# An antibody Fv against a CdiI immunity protein

The starting design was an antibody Fv set against a CdiI immunity protein domain-containing protein, with both chains gathered around a hydrophobic target loop. All structures and binding outcomes here were computed, and none was measured.

Target sequence: MANAFVFGKDNVTGFGSTFIDVLADYWRPYIQQVGVDEKVYIFYDMFFGYIDFSELTQKQYMQCYKQLEKAIEVDLDKIENFYNHYPKELVYKAWFDEIKPAMQESPLYQS

Starting design: VH: QVQLVQSGAEVKKPGASVKVSCKAFGYIFTFRPMHWVRQAPGQGLEWVGWIRTNDNYINYAQKFQGRVTMTRDTSISTAYMELSRLRSDDTAVYYCARATAQEIKRIIWGQGTMVTVSS VL: DIQMTQSPSSVSASVGDRVTIACRASESIKYAVNWYQQRPGKAPQLLIYAADTRSSGVPSRFSGSGSGTDFTLTINSLQPEDFATYYCQQLMRYPMTFGGGTKLEIK

Predicted structure:
């Protein structure tokens, strides 16, 4: 599992490293607002390719979910020069087709 | 293609400081942190610390706290490590290392900078 | 600090042999272990990450295993180019400590 978002033992979504790097950088301030960025990013920062939410409590996980939802569904459209014109459409498609469903299927998700 | 190029070897006296540079090529400098690792002659590897290049967040190994300073200049894609109050046991090769290559988990290392501290 | 106790400190083996190198962490680090090969005069190179996954281009004769506190690197059918020093590193907690190294000498 080289480059992935991890939401639970069996809840993993893999992507190319450029996509992961763009989202990792974009999401970091949002995860920082929850105060769990060190835990979520430790493997990404330390030579793995994982952004790992699986060790969070359900409360922390849901706070992160709401922050990521805001980052993509509310704030992304407002950014004029997203990572030197990196295609926002790729981000929206990955979020709605793969990432959001994977987060919602995690045992940590509370509907 | 992805490459880290470090500054040249340094010879210093005890009590001086040294600043080693590490220039990055072939990737977006701010996406991944820069790690610094050293190796004394004939000895093992020792993690010195890292700097998150997008926001300047830093963590040093405790044994270097107070003597090491890591900085970066994003306009020229360069990280720096400065070690002060040098002593003979700081003699080592100092490496910069980047966490991950684009496609597959790899670590890209600089060529190393030999720092010799002798009276 | 998490200590990584690596053993043996050196080993002599012949081409074709199987060699096993161990690292023990002073506390559980799950799978957060890298293994490195360092040839004389060169920077280290990543062999295994996340305890058991080979880095790109690493021959299949290298394998890693373990979780929690006990980890191993195994080299099957040792080749002349495998003469090097091998290091483990934990990546669970600051500072990201290395094992003491294992020098592998070819008889």
């Amino acid at each position: 599992m080289a480059n992935a978002f991890v939401f639970g033992k069996d809840n993993v979504t893999g992507f190319g490293s450029t996509f992961i790097d763009v989202l990792a950088d974009y999401w970091r301030p949002y995860i920082q607002q929850v105060g769990v960025d060190e835990k979520v990013y430790i493997f990404y920062d330390m030579f793995f390719g994982y952004i790992d939410f699986s060790e969070l409590t359900q409360k922390q996980y849901m706070q992160c979910y709401k922050q990521l939802e805001k980052a993509i569904e509310v704030d992304l459209d407002k950014i004029e020069n997203f990572y030197n014109h990196y295609p926002k459409e790729l981000v929206y498609k990955a979020w709605f087709d793969e990432i959001k469903p994977a987060m919602q299927e995690s045992p940590l998700y509370q509907s | 293609q992805v490459q880290l190029v470090q500054s040249g070897a340094e010879v210093k006296k005890p009590g001086a400081s040294v600043k080693v540079s590490c220039k990055a090529f072939g990737y977006i400098f701010t996406f991944r942190p820069m790690h610094w690792v050293r190796q004394a002659p004939g000895q093992g590897l020792e993690w010195v610390g890292w700097i998150r290049t997008n926001d300047n967040y830093i963590n040093y190994a405790q044994k270097f706290q107070g003597r090491v300073t890591m900085t970066r200049d994003t306009s020229i894609s360069t990280a720096y490590m400065e070690l002060s109050r040098l002593r003979s046991d700081d003699t080592a090769v100092y490496y910069c290392a980047r966490a991950t290559a684009q496609e597959i988990k790899r670590i890209i290392w600089g060529q190393g900078t030999m720092v010799t501290v002798s009276s | 600090d998490i200590q990584m106790t690596q053993s043996p400190s050196s080993v002599s083996a012949s081409v074709g042999d199987r060699v096993t190198i161990a690292c023990r962490a002073s506390e559980s680090i799950k799978y957060a272990v890298n293994w490195y090969q360092q040839r004389p005069g060169k920077a280290p190179q990543l062999l295994i990450y996340a305890a058991d996954t080979r880095s790109s281009g690493v021959p299949s004769r290298f394998s890693g295993s373990g979780s929690g506190t006990d980890f191993t690197l195994t080299i099957n059918s040792l080749q002349p180019e495998d003469f090097a020093t091998y290091y483990c590193q934990q990546l669970m907690r600051y500072p990201m400590t290395f094992g003491g190294g294992t020098k592998l000498e070819i008889k």

Numbering is sequential along each chain. Binder residues are marked heavy-chain or light-chain, and all others belong to the target.

The loop's Met46, Phe47 and Phe48 lay against light-chain Leu91 and its neighbours, while heavy-chain His35 hydrogen-bonded to the backbone of Asp45. On one flank, heavy-chain Phe31 and Arg32 met the target helix carrying Asp21. On the other, light-chain Lys30 paired with Glu55.

## The first CDR loops and their surroundings

The first mutant combined heavy-chain p.Phe31Lys with light-chain p.Tyr31Met/p.Val33Gly. The phenylalanine had touched Asp21, Val22 and Tyr83, the tyrosine had touched Phe43 and Tyr50, and the valine had grazed Phe48. The combination was a predicted setback. No reliable pose emerged, so the loss of two aromatic contacts is only a possible cause.

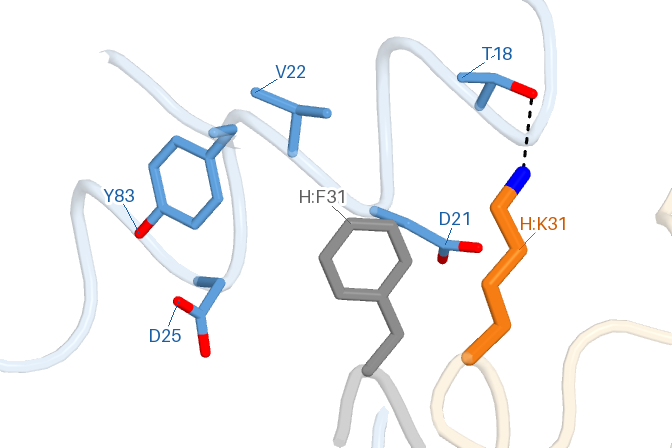
Heavy-chain p.Phe31Lys near Asp21, Val22 and Tyr83, with the old side chain gray, the new one orange and target residues blue. The close-ups each come from a single predicted structure, whose polar contacts are dashed; the discussion ignores those that don't recur across predictions.

Heavy-chain p.Arg52Gln came with light-chain p.Tyr49Pro/p.Tyr94Val, replacing residues that had rested on Arg28, Phe48 and Met46, respectively. Predicted binding was worse than for the starting design. The mutant could not be placed with confidence, though stripping two rings from the hydrophobic loop may have hurt.

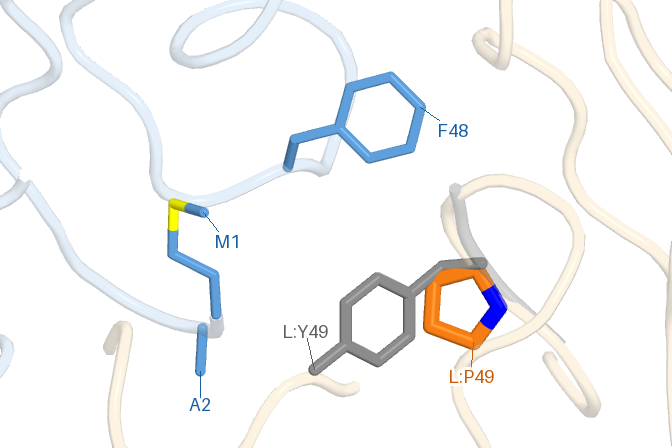
Light-chain p.Tyr49Pro near Met1, Ala2 and Phe48, with the mutant laid onto the earlier pose.

Heavy-chain p.Phe29Ser replaced a ring that had made no consistent target contact. With it installed, the Fv was predicted to be a far superior binder and became the current lead. The serine hydrogen-bonded to Asp21, and light-chain Tyr94 gained Ile42. A small hydroxyl may have suited this acidic edge, or let the loop settle differently.

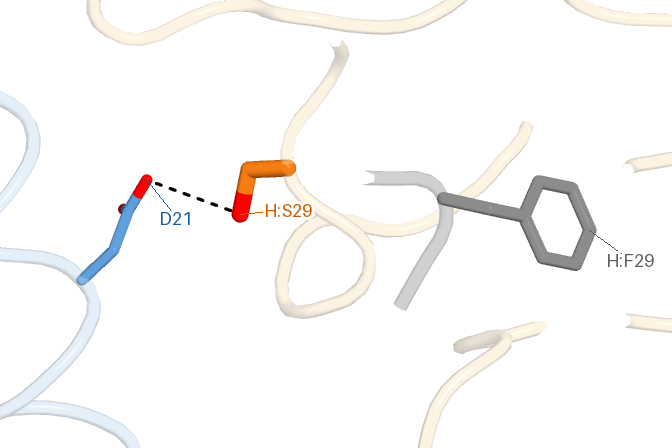
Heavy-chain p.Phe29Ser beside Asp21, with the old binder laid onto the new pose.

Next came heavy-chain p.Arg52Lys/p.Glu103Asp with light-chain p.Tyr31Ser. The arginine had paired with Asp45, the glutamate had grazed Ala2, and the tyrosine had touched Phe43, Phe48 and Asp52. The set was likely a wash and was not kept. The lysine paired with Asp25, while the other two positions lost contact. New contacts elsewhere, with Val22, Arg28 and Tyr44, perhaps offset the losses.

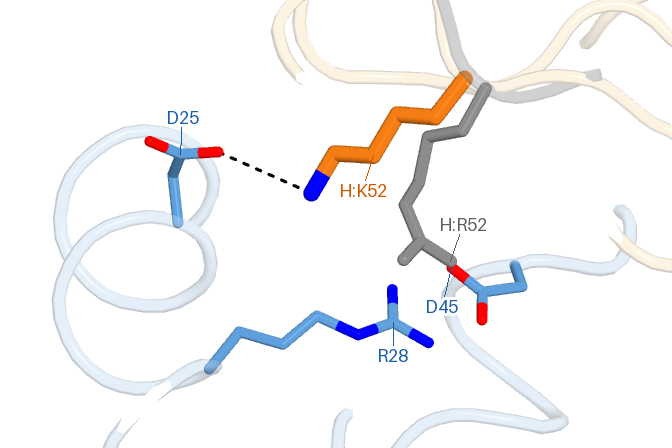
Heavy-chain p.Arg52Lys among Asp25, Arg28 and Asp45.

Heavy-chain p.Phe31Tyr/p.Arg98Leu/p.Glu103Leu changed the ring lying on Asp21, Asp25 and Tyr83, plus residues that had brushed Phe47 and Ala2. Against the current lead, computed binding was far worse. The tyrosine kept the ring's contacts and added Val22, while the Ala2 contact and a hydrogen bond from heavy-chain Arg32 to Asn3 disappeared. These modest changes did not explain so large a drop.

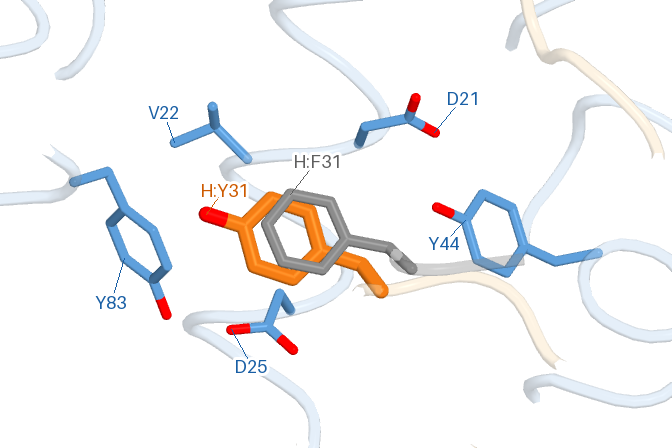
Heavy-chain p.Phe31Tyr near Asp21, Val22, Asp25 and Tyr83.

Light-chain p.Val33Tyr enlarged a residue at the fringe of Phe48. The resulting Fv was modelled as an equivalent binder and was set aside. The tyrosine came no more into contact than the valine had, suggesting that its bulk lay outside the interface.

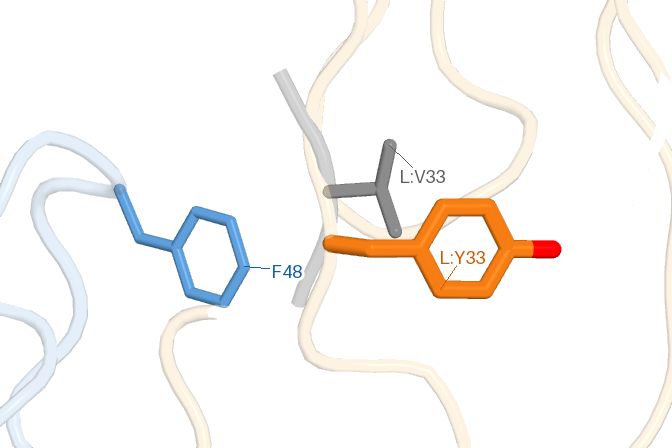
Light-chain p.Val33Tyr near Phe48.

## CDR-H3 and the hydrophobic loop

In heavy-chain p.Ala101Asp/p.Lys105Val, the alanine had touched Ser17 and made a backbone hydrogen bond to Asn3, while the lysine had lacked a steady partner. The pair was a predicted improvement and was carried forward. The aspartate only skimmed Ser17, but the valine settled against Phe47 and Phe48. That nonpolar contact plausibly helped, although neither mutation was tested alone.

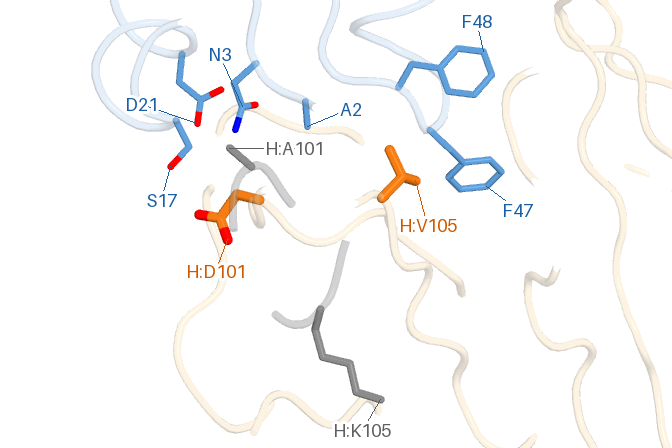
Heavy-chain p.Ala101Asp/p.Lys105Val with Asn3, Ser17, Phe47 and Phe48.

Light-chain p.Leu91Ile reshaped a side chain touching Met46, Phe47 and Phe48. Predicted binding about matched the current lead, which stayed in place. The isoleucine exchanged Phe47 for Phe43, apparently an even trade between aromatic partners.

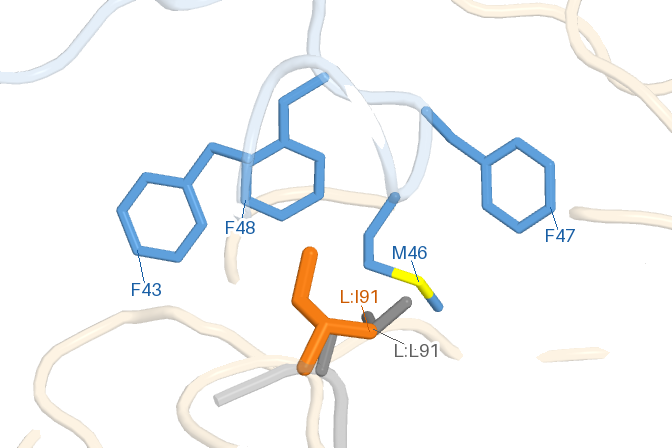
Light-chain p.Leu91Ile among Phe43, Met46, Phe47 and Phe48.

Heavy-chain p.His35Gln/p.Trp50Tyr/p.Ile107Tyr altered the histidine bonded to the Asp45 backbone, the tryptophan against Asp45 and the isoleucine against Phe47. With these installed, the Fv was expected to be a far inferior binder. All three replacements made only glancing contact, suggesting that the close fit around Asp45 to Phe47 had been lost.

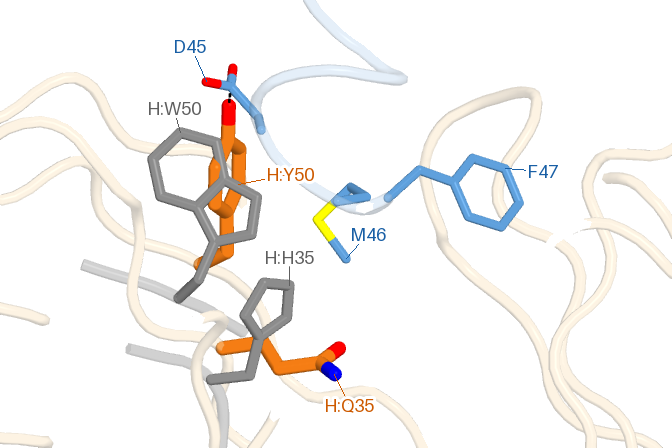
Heavy-chain p.His35Gln/p.Trp50Tyr beside Asp45, Met46 and Phe47.

## The polar and aromatic rim

Heavy-chain p.Asp101Ser/p.Glu103Lys was joined by light-chain p.Lys30Ser. The aspartate had skimmed Ser17, the glutamate had bonded backbone to backbone with Ala2, and the lysine had paired with Glu55. This was likely a setback. Heavy-chain Ser101 hydrogen-bonded to Asn3 and Ser17, but the Ala2 bond and the Glu55 salt bridge were gone, which may have outweighed that gain.

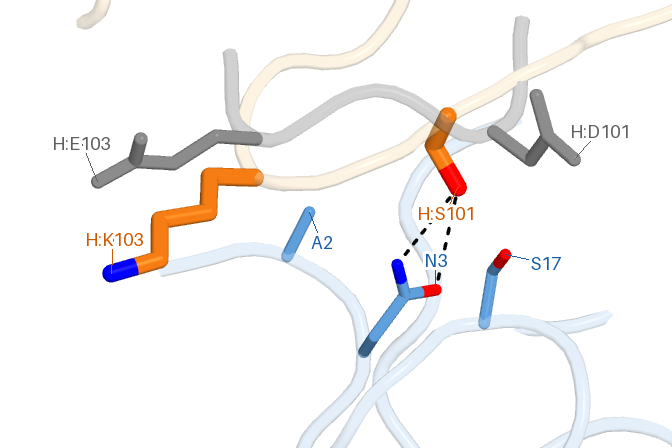
Heavy-chain p.Asp101Ser/p.Glu103Lys near Ala2, Asn3 and Ser17.

Heavy-chain p.Phe31Val with light-chain p.Tyr31Arg/p.Tyr94Gly replaced three rings. The first had touched Asp21, Asp25 and Tyr83, the second Phe43, and the third Glu38, Ile42 and Met46. Modelled binding was far worse than the current lead's. The valine fell short of Tyr83, and neither light-chain replacement held a contact, so lost aromatic packing was the probable cause.

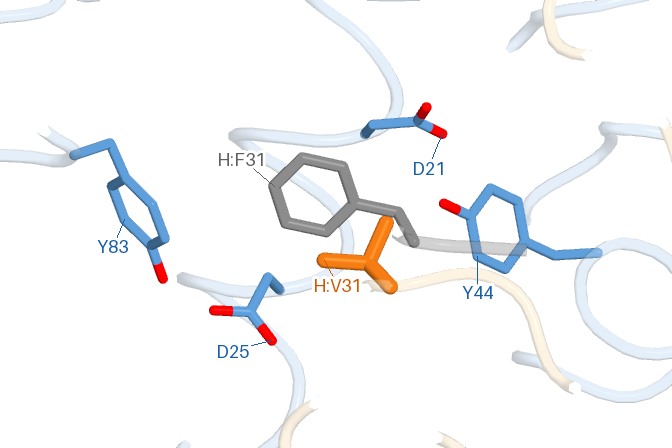
Heavy-chain p.Phe31Val with Asp21, Asp25, Tyr44 and Tyr83.

Heavy-chain p.Thr30Gly/p.Ala99Gly accompanied light-chain p.Lys30Arg. The threonine had made no lasting contact, the alanine had touched Phe47, and the lysine had paired with Glu55. This Fv was predicted to be a superior binder and became the current lead. The glycines made little or no contact, whereas the arginine formed salt bridges with Asp52 and Glu55, hydrogen-bonded to Ser54 and lay against Phe43. Its broad guanidinium group probably suited the paired acids, though the glycines may also have contributed.

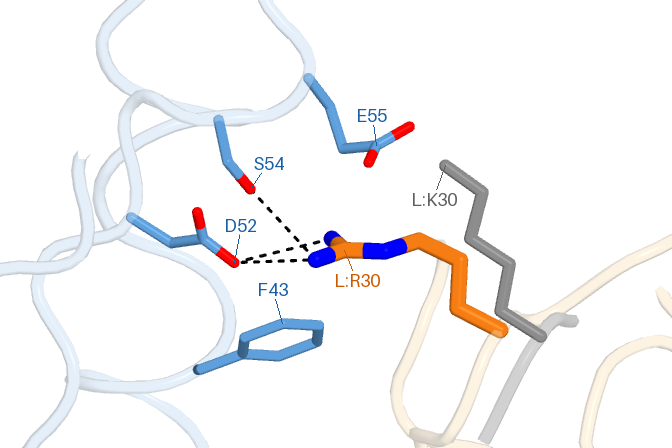
Light-chain p.Lys30Arg with Phe43, Asp52, Ser54 and Glu55.

Heavy-chain p.Arg52Lys was then tried alone, replacing the arginine that had paired with Asp45 close to Arg28. It was a predicted wash and was not adopted. The lysine paired with Asp25 instead and remained near Arg28, presumably swapping one salt bridge for another without relieving the repulsion.

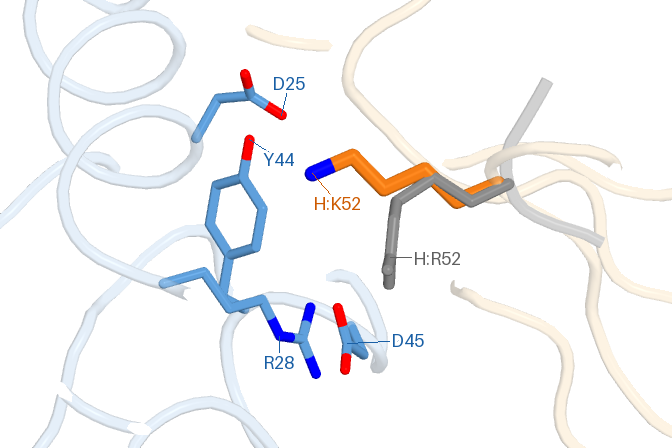
Heavy-chain p.Arg52Lys near Asp25, Arg28, Tyr44 and Asp45.

## The CDR3 loops and the surface around Met46

Heavy-chain p.Glu103Asp was combined with light-chain p.Leu91Ile/p.Met96Pro. The glutamate had shared a backbone bond with Ala2, the leucine had touched Met46 and Phe47, and the methionine had touched Ile42 and Met46. Computed binding was better, and all three mutations were kept. The aspartate hydrogen-bonded to Asn3 and Ser17, the isoleucine met Phe43, Met46 and Phe48, and the proline retained Met46. The first two mutations had appeared in neutral mutants earlier, so the gain may have depended on the proline or on the changed surroundings.

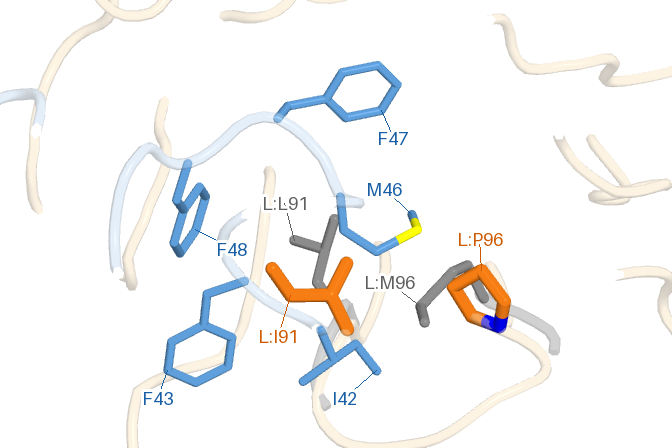
Light-chain p.Leu91Ile/p.Met96Pro among Ile42, Phe43, Met46, Phe47 and Phe48.

Heavy-chain p.Pro33Asn and light-chain p.Arg30Tyr replaced a proline resting on Asp45 and the arginine spanning Asp52 and Glu55. With both installed, the Fv was modelled as a far inferior binder. The asparagine hydrogen-bonded to Asp45, but the tyrosine merely leaned on Glu55. Losing both salt bridges, and perhaps the proline's rigidity, probably cost more than the new bonds returned.

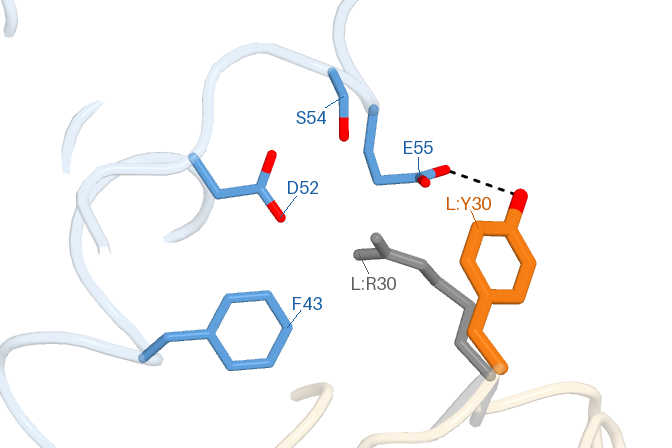
Light-chain p.Arg30Tyr near Phe43, Asp52, Ser54 and Glu55.

Light-chain p.Tyr31Phe/p.Ile91Leu/p.Tyr94Phe changed a tyrosine on Phe43, the isoleucine on Phe43, Met46 and Phe48, and a tyrosine on Glu38, Ile42 and Met46. The trio was likely a setback. The first two positions stayed well packed, but light-chain Phe94 only brushed Glu38 and Met46. The missing hydroxyl may have helped seat that ring, although heavy-chain Arg32 also lost its bond to Tyr44.

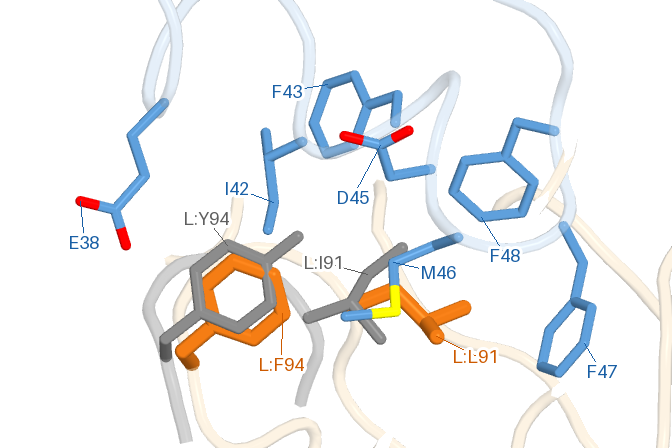
Light-chain p.Ile91Leu/p.Tyr94Phe with Glu38, Ile42, Phe43 and Met46 to Phe48.

Heavy-chain p.His35Met replaced the residue that had bonded to the Asp45 backbone and touched Met46 and Phe47. Predicted binding was worse than for the current lead. The methionine kept only Phe47, suggesting that a nonpolar chain could not stand in for a ring that both packed and hydrogen-bonded.

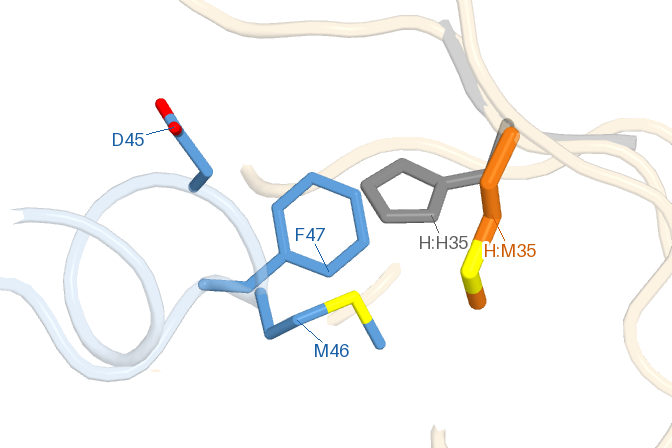
Heavy-chain p.His35Met beside Asp45, Met46 and Phe47.

Heavy-chain p.Arg98Asp/p.Ile107Leu changed an arginine that had grazed Phe47 and an isoleucine that had pressed against it. The Fv was expected to be an inferior binder. Both contacts persisted, but heavy-chain Asp101 lost its backbone bond to Ser17 and heavy-chain Asp103 left Gly16. The charge reversal may have shifted CDR-H3, though its effect was not isolated.

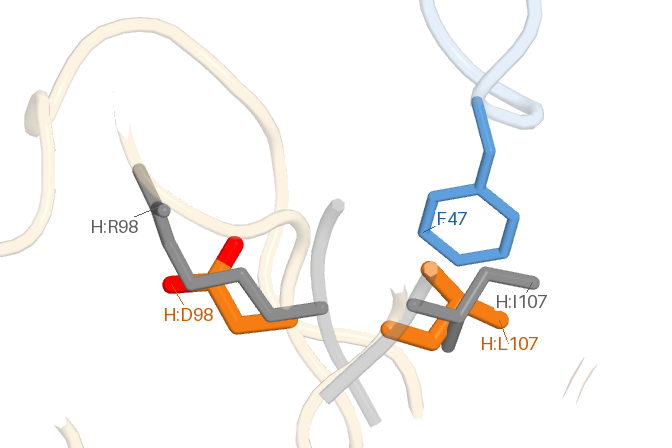
Heavy-chain p.Arg98Asp/p.Ile107Leu near Phe47.

## The whole interface

The best design carried heavy-chain p.Phe29Ser/p.Thr30Gly/p.Ala99Gly/p.Ala101Asp/p.Glu103Asp/p.Lys105Val and light-chain p.Lys30Arg/p.Leu91Ile/p.Met96Pro. Its interface was confidently modelled, and it was predicted to bind far better than the starting design.

Final design: VH: QVQLVQSGAEVKKPGASVKVSCKAFGYISGFRPMHWVRQAPGQGLEWVGWIRTNDNYINYAQKFQGRVTMTRDTSISTAYMELSRLRSDDTAVYYCARGTDQDIVRIIWGQGTMVTVSS VL: DIQMTQSPSSVSASVGDRVTIACRASESIRYAVNWYQQRPGKAPQLLIYAADTRSSGVPSRFSGSGSGTDFTLTINSLQPEDFATYYCQQIMRYPPTFGGGTKLEIK

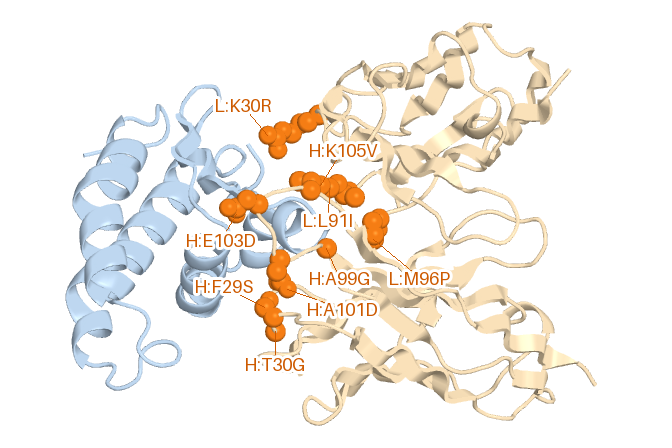
The final complex, with the target pale blue, the binder pale orange and side chains that differ from the start as orange spheres.

The predictions favored a close nonpolar fit around Phe43 and Met46 to Phe48. Heavy-chain Ile107 and light-chain Tyr31, Tyr49, Tyr94 and Pro96 supplied it, along with isoleucine or leucine at light-chain position 91. Heavy-chain His35 added a hydrogen bond to the Asp45 backbone, beside heavy-chain Pro33 and Trp50.

On the acidic flanks, they favored light-chain Arg30 across Asp52 and Glu55, and heavy-chain Phe31 and Arg32 against the helix carrying Asp21. Serine in place of phenylalanine at heavy-chain position 29 was the one gain traced to a single mutation, although its hydrogen bond was absent from the final interface. Heavy-chain Asp103 offered a short polar partner for Asn3 and Ser17, and heavy-chain position 52 accepted arginine or lysine.

The predictions argued against removing several interface rings at once, replacing heavy-chain His35, or giving up the positive charge at light-chain position 30. Both mutants lacking heavy-chain Arg98 also fared worse, despite its slight contact. Most of these changes came in combinations, so the overall pattern is better supported than any one residue's share in it.